A binder at this site on Immunity protein 52 domain-containing protein faces a mostly helical surface where oily and polar side chains lie close together. The target's Ile49, Phe90, Val97, Leu98 and Val101 offer nonpolar surface, while its Asp47, Asn50, Thr51 and Glu57 are costly to strip of water unless they find new partners.

Target sequence: MSITNPQVIDIWVIPTWEPSNIVLIISDHLEWGDKAQQGEHLQLLQDKINTYVAFIESGEIYTEIPGALGKSPLIRINGLYELPEQGEFFIDRAAEVLKEVGIRLEFVLDENETIRNM

Starting nanobody (VHH): DVQLVESGGGLVQAGGSLRLSCAASGFTFSSWDMYWGRQAPGKGREWVSGIRAGSGSTAYASSVKGRFTISRDNAKNTLYLQMNNLKPEDTALYYCAKFGLGYDDDGELVMESYWGQGTQVTVSS

Here is the predicted structure of the unmutated complex.
């Protein structure tokens, strides 16, 4: 359970189409549910994002991923379910403040059921 | 102004123990995840340990797990690192940090990146 394991970097990739970037991927498989569940889900996202931020800001990323040196970090959340309104607000604000320290953040709806069903 | 002041470093024999403290001020300490890092001579920075604000959940680098214990006292605005069974490779400048996403006193989501100036730990063989 990737988002529910806040101490783990799930996946990383250096995309061939943007080789100046290092993409750190959070796998978010949770449904959003009611307001209480949304609040809990957002706390898990914040905790997971903070794990990734610590990995970058401490410099550990360059020890663990030598190819990341000199590349711009992008944190991408691959979610299985559309963001609720509260989630959109959180992601927009988080992306804004992380940009100030040179970290990009984005949410991508993962509609590729083939990977999950293979 | 955010201030993080580390103390408790010193010279210690291998196998010994030290307890580091980090006095925090200028923010609501209990609302923020807190971290210890270190930088050994001639090496890059290394994450050592972290502790969550709400749950108090802790995490450790593999090199220190089982020997170091992070804790916090929110009433005293103080972060601690208990270091046992110290080894020469633990020799480093140890600093506490407040970084990541959190909510400020106005309830706004912000990103912080503050580091203390550090306290020196030297482990002799």
């Amino acid at each position: 359970m990737s988002i529910t394991n806040p101490q783990v970097i799930d996946i990383w990739v250096i995309p061939t189409w943007e080789p100046s970037n290092i993409v750190l991927i959070i796998s978010d498989h949770l449904e959003w549910g009611d307001k209480a569940q949304q609040g809990e889900h957002l706390q898990l996202l914040q905790d997971k994002i903070n794990t990734y931020v610590a990995f970058i800001e401490s410099g550990e990323i360059y020890t663990e991923i030598p190819g990341a040196l000199g590349k711009s970090p992008l944190i991408r959340i691959n979610g299985l379910y559309e963001l609720p309104e509260q989630g959109e607000f959180f992601i927009d604000r988080a992306a804004e403040v992380l940009k100030e320290v040179g970290i990009r953040l984005e949410f991508v709806l993962d509609e590729n059921e083939t990977i999950r069903n293979m | 102004d955010v201030q993080l002041v580390e103390s408790g470093g010193g010279l210690v024999q291998a196998g010994g123990s030290l307890r580091l403290s980090c006095a925090a001020s200028g923010f609501t300490f209990s609302s923020w995840d807190m971290y210890w890092g270190r930088q050994a001579p001639g090496k890059g920075r290394e994450w050592v340990s972290g502790i969550r604000a709400g749950s108090g959940s802790t995490a450790y680098a593999s090199s220190v797990k089982g020997r170091f214990t992070i804790s916090r006292d929110n009433a005293k605005n103080t972060l601690y690192l208990q270091m046992n069974n110290l080894k020469p490779e633990d020799t480093a400048l140890y600093y506490c940090a407040k970084f990541g996403l959190g909510y400020d006193d106005d309830g706004e989501l912000v990103m912080e990146s503050y580091w203390g100036q550090g306290t020196q730990v030297t482990v002799s063989s």

The structures and all effects on binding come from prediction, so they are presumably fair guesses, but none has been measured. Numbering is sequential along each chain and follows no antibody scheme.

At the start, the binder's CDR3 lays Phe99, Leu101, Leu109 and Met111 against the target's helices, and Arg52 in CDR2 supplies hydrogen bonds. Each mutant is made from, and compared with, the best design so far, called the incumbent.

R52K in CDR2 with G100W in CDR3 gives a poorer predicted binder. Arg52 rests against the target's Asp47 and hydrogen-bonds to its backbone and to Thr51, whereas lysine only grazes the target's Gln7. Trp100 adds bulk but little contact. The binder shifts, and its Leu101 leaves the target's Leu98. New contacts with the target's Glu57 and Gly59 apparently do not compensate.

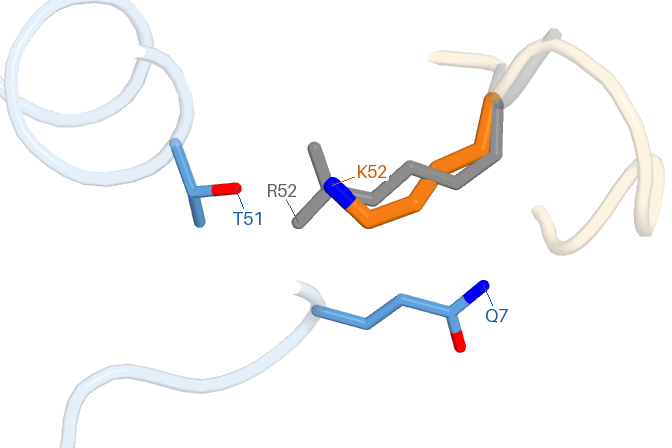
R52K, with the old binder laid onto the new pose, the old side chain gray, the new one orange, and target Gln7 and Thr51 blue. Only one of the repeated predictions is pictured each time, with dashes for its possible hydrogen bonds; the discussion ignores those that don't recur across predictions.

Pairing R52S with L101S makes a far poorer predicted binder. In the incumbent, Leu101 nestles against the target's Ile49 and Leu98, and its backbone hydrogen-bonds to the target's Gln46 and Asn50. The mutant cannot be placed reliably, plausibly because two short serines give up both polar reach and nonpolar packing.

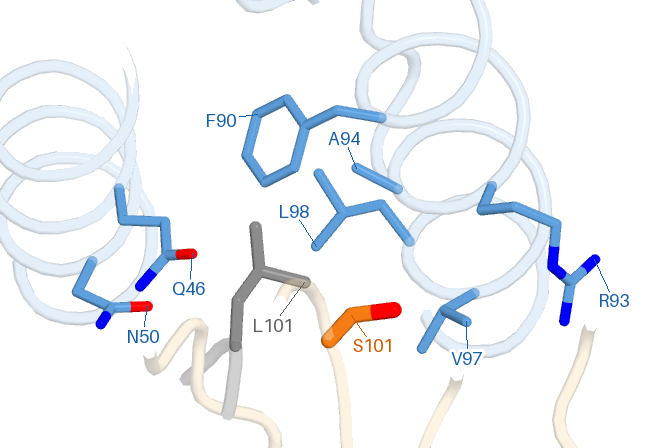
L101S beside target Gln46, Asn50, Ala94, Val97 and Leu98.

The mutant carrying R52K, G100N and S113I is a much poorer predicted binder, with no dependable binding geometry. CDR3's Gly100 and Ser113 only brush the target beforehand. Disturbing the hydrogen bonds of binder Arg52 could be responsible, as could replacing a glycine that lets the loop bend freely.

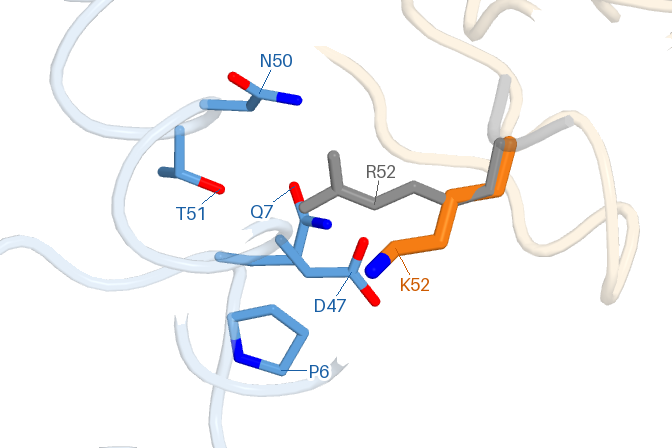
R52K near target Asp47, Asn50 and Thr51, with the mutant laid onto the incumbent's pose.

G100S and L109Q, both in CDR3, yield a far poorer predicted binder. Leu109 lies against the target's Phe90, Arg93 and Ala94, with a backbone hydrogen bond to Arg93. Glutamine would bring a polar amide into this largely nonpolar contact, which may be why no convincing complex emerges.

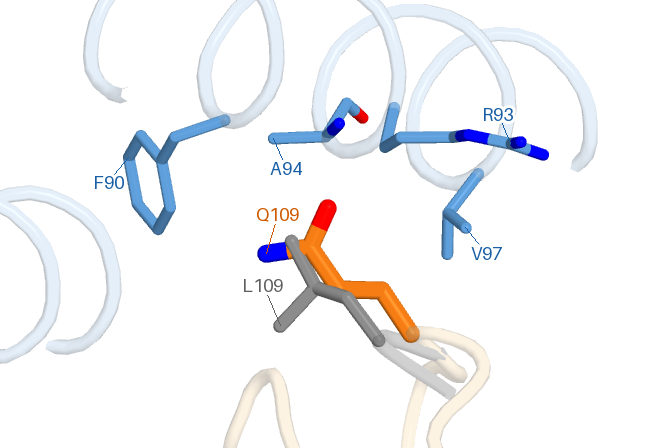
L109Q with target Phe90, Arg93, Ala94 and Val97.

With F99W, L109I and S113D, the nanobody is a much poorer predicted binder, and its placement is uncertain. Tryptophan may crowd the spot where binder Phe99 meets target Ala54, isoleucine branches closer to the backbone than leucine, and aspartate would put a negative charge near target Glu57. Any of these could contribute.

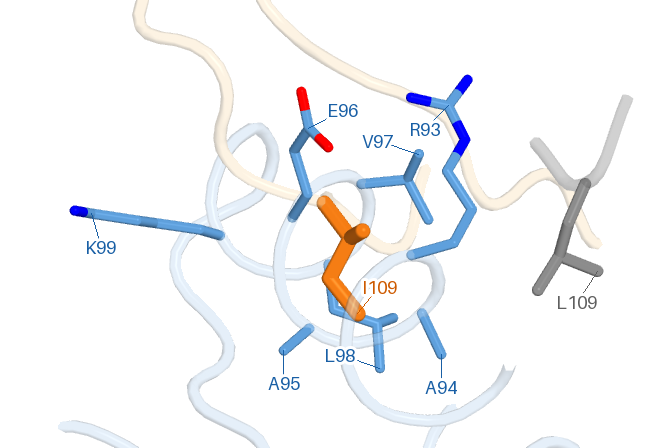
L109I near target Arg93, Ala94 and Val97, with the mutant overlaid on the incumbent's pose.

Combining L109I, V110D and S113F in CDR3 produces a far poorer predicted binder, without a trustworthy pose. Binder Val110 only skims the target's Arg93 and Val97, but an acid there might be costly to shield from water. Isoleucine may also fit less well than leucine, though that change is not tested alone.

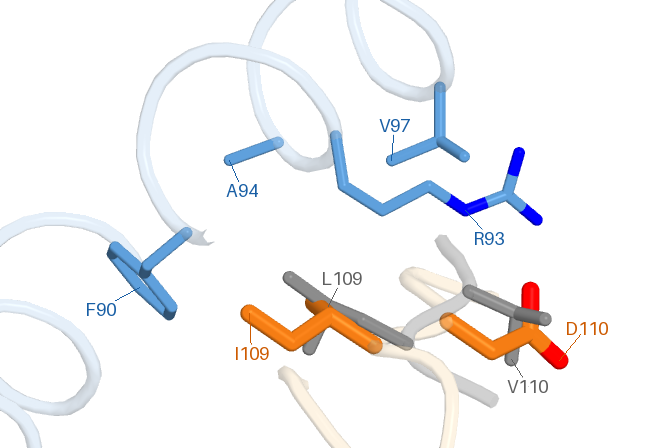
L109I and V110D by target Phe90, Arg93, Ala94 and Val97, with the mutant set onto the incumbent's pose.

G100S plus L101W is a much poorer predicted binder and finds no well-defined position. Tryptophan keeps binder position 101 hydrophobic, but may be too large for the space that leucine fills beside target Ile49 and Leu98. Loss of the neighbouring glycine is another possible cause.

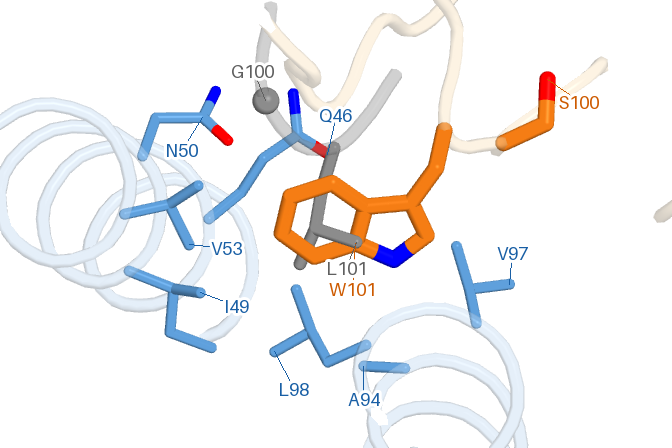
L101W and G100S among target Gln46, Ile49, Asn50, Val53 and Leu98.

The CDR3 changes F99Y, E112D and S113R make a better predicted binder. Where Ser113 hardly reaches the target's Glu57, arginine forms a salt bridge with it and also leans on the target's Val101. A long chain with a charged tip suits an acid beside a nonpolar patch, so this is the likeliest source of the gain, though it is not isolated. Binder Tyr99 keeps the contact with target Ala54, and position 112 has no lasting contact before or after. All three changes pass into the new incumbent.

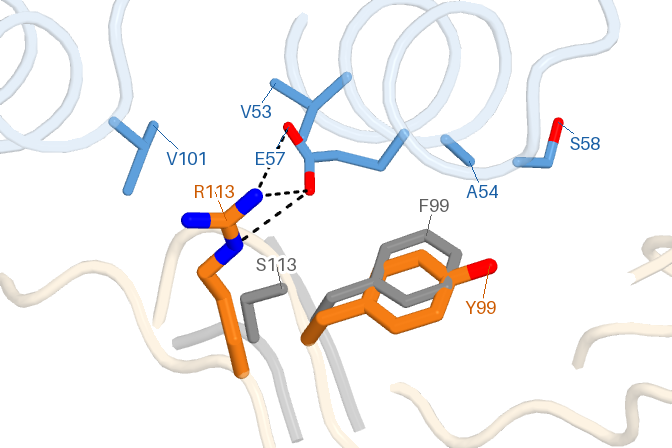
F99Y and S113R with target Ala54, Glu57 and Val101.

Changing three consecutive CDR3 residues, L101F, G102A and Y103Q, leaves a far poorer predicted binder that cannot be confidently positioned. Gly102 and Tyr103 make only glancing contacts, both with target Gln46 and the tyrosine also with Phe90. A rigid ring may fit badly in place of the well-packed Leu101, or the other changes may reshape the loop.

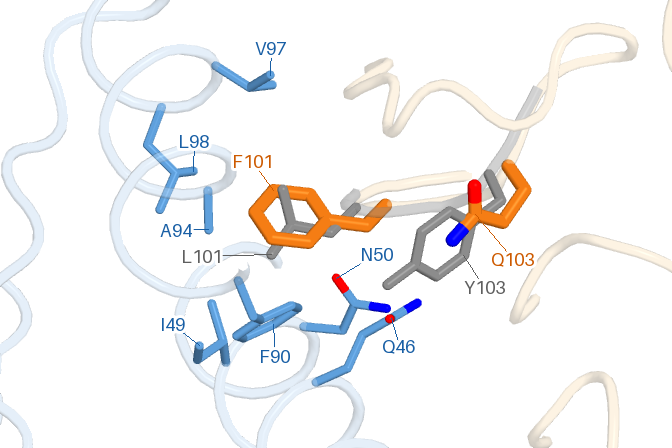
L101F and Y103Q near target Gln46, Ile49, Phe90 and Leu98.

G54S in CDR2 and D105S in CDR3 give a better predicted binder. Gly54 has no consistent partner, but serine sits against the target's Gln43 and hydrogen-bonds to its Asp47, which binder Arg52 already engages. That small polar addition probably helps. Binder position 105 makes no stable contact in either form, although removing its charge could matter near an acidic surface. Both changes are carried forward.

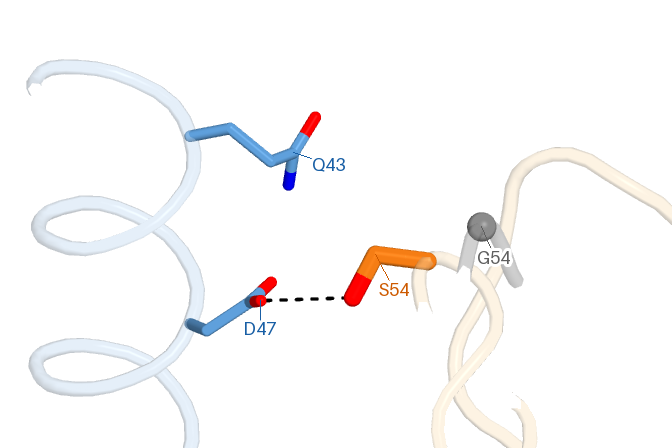
G54S beside target Gln43 and Asp47.

The Y99H, R113K mutant is a poorer predicted binder. Lysine preserves the salt bridge to target Glu57 but lacks arginine's contact with Val101. Histidine still touches target Glu57, as tyrosine does, but loses Ala54. The binder's Tyr35 and Met111 also part from target Ala54 and Leu98, respectively, suggesting that the packing around the charge pair matters too.

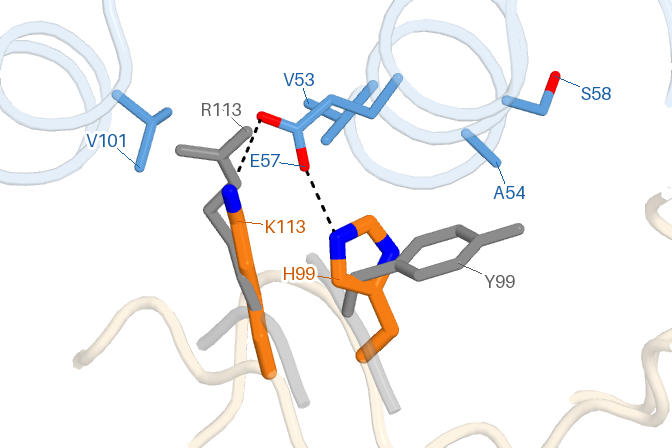
Y99H and R113K with target Ala54, Glu57 and Val101.

Together, R52N, G102I and Y103F make a much poorer predicted binder. The shorter Asn52 meets target Gln7 instead of bonding to Asp47 and Thr51, and binder Ser54 loses both its contacts. Ile102 stays marginal. Phe103 settles against target Phe90, and binder Leu101 trades target Ile49 for Val97, but the damage around CDR2 seems to outweigh any added packing.

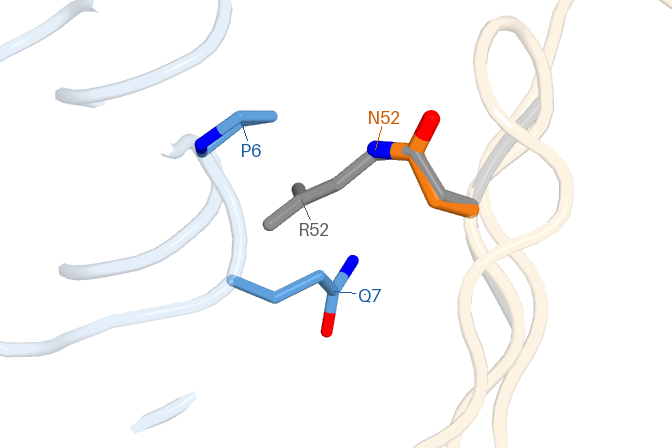
R52N near target Pro6 and Gln7, with the old binder laid onto the new pose.

Introducing Y103K and V110T results in a better predicted binder, and this mutant becomes the incumbent. The changed residues' own contacts do not explain why: Lys103 gives up tyrosine's faint contacts, and Thr110 merely brushes target Val97. The effect may be indirect, since binder Leu101 gains packing with target Gln46 and framework Trp115 with target Glu57, although binder Met111 loses target Val53.

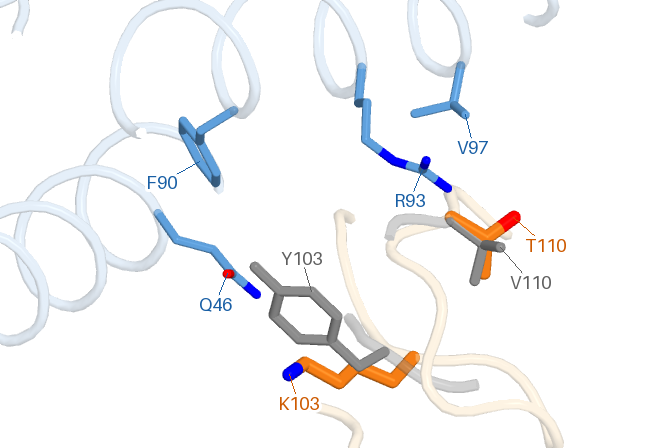
V110T and Y103K with target Gln46, Phe90, Arg93 and Val97.

R52K with the reversion S54G is a far poorer predicted binder. Here lysine reproduces arginine's contacts with target Asp47 and Thr51, while glycine forfeits serine's hold on Gln43 and Asp47. In the framework, Trp47 loses a backbone hydrogen bond to target Glu60, and Trp115 leaves target Glu57. This supports a role for Ser54 without ruling out a cost from lysine.

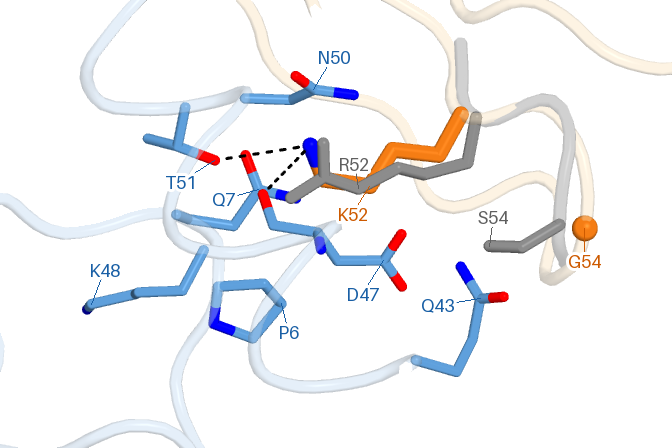
R52K and S54G beside target Gln43, Asp47 and Thr51.

R52S and Y99K turn the incumbent into a much poorer predicted binder, with no reliable arrangement on the target. Serine is probably too short to span target Asp47 and Thr51. Lysine could in principle pair with target Glu57, but lacks the flat ring that tyrosine lays across that residue and Ala54.

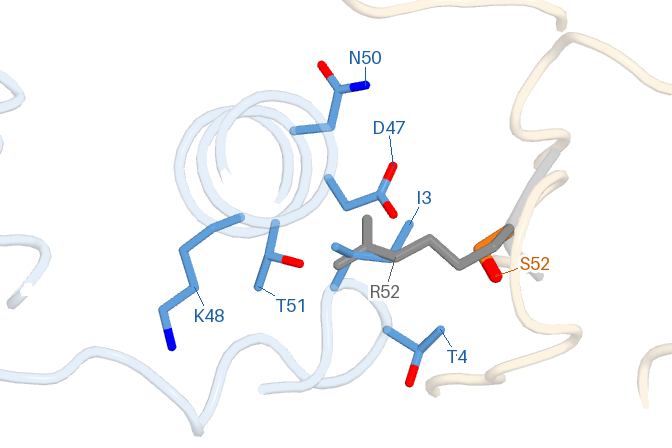
R52S near target Thr4, Asp47, Asn50 and Thr51.

From R52N and Y99V comes a far poorer predicted binder. Asn52 touches the target's Thr4 and Asp47 but makes neither of arginine's hydrogen bonds. Val99 retains target Glu57 without reaching Ala54, and binder Met111 loses target Leu98. Both polar bonding and packing appear to suffer from the shorter side chains.

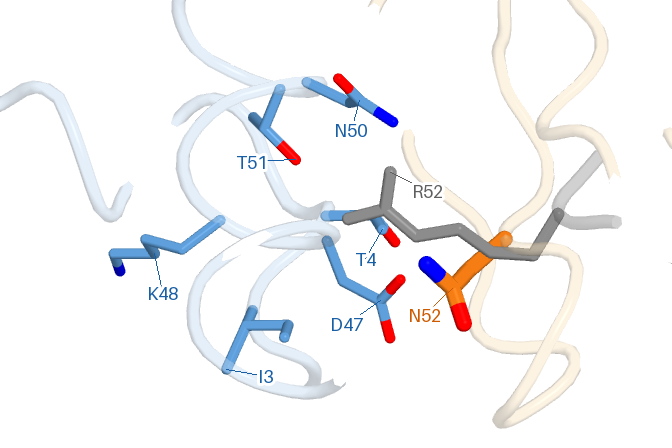
R52N with target Thr4, Asp47 and Thr51.

R52K alongside Y99A gives a much poorer predicted binder. Lysine again keeps the bonds to target Asp47 and Thr51, whereas alanine loses the ring's contacts altogether, which points to the missing tyrosine as a likely cause. A backbone hydrogen bond from binder Leu101 to target Gln46 and extra packing of binder Arg113 against target Glu57 do not make up the difference.

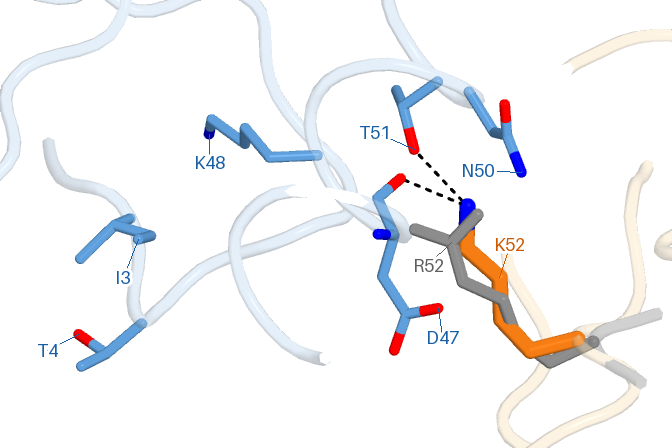
R52K among target Thr4, Asp47, Lys48, Asn50 and Thr51.

The best design overall is the incumbent carrying G54S, F99Y, Y103K, D105S, V110T, E112D and S113R. It is a far better predicted binder than the starting nanobody, and its interface is modelled with confidence.

Final sequence: DVQLVESGGGLVQAGGSLRLSCAASGFTFSSWDMYWGRQAPGKGREWVSGIRASSGSTAYASSVKGRFTISRDNAKNTLYLQMNNLKPEDTALYYCAKYGLGKDSDGELTMDRYWGQGTQVTVSS

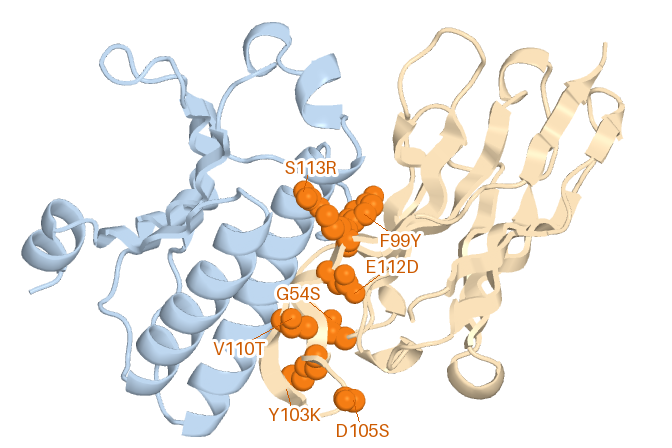
The whole final complex, with the target pale blue, the binder pale orange and side chains that differ from the start as orange spheres.

Against this target, the predictions favor a binder that pairs polar partners with closely fitted nonpolar packing. Around the target's Gln43, Asp47 and Thr51, they favor a long hydrogen-bond donor, Arg52, supported by a small one, Ser54. Around the target's Ala54, Glu57 and Val101, they favor an aromatic ring, Tyr99, and a cation that also packs, Arg113. The binder's aliphatic Leu101, Leu109 and Met111 cover the nonpolar patch, with framework Trp47 and Trp115 adding contacts, while the peripheral positions 103, 105 and 110 accept the polar lysine, serine and threonine.

The predictions disfavor replacing the binder's Arg52, even with lysine, shrinking the ring at 99, putting serine or an aromatic at 101, exchanging Leu109 for isoleucine or glutamine, and adding side chains at Gly100 or Gly102. Each of these changes appears only in combination with others, so the case against any single one is an inference.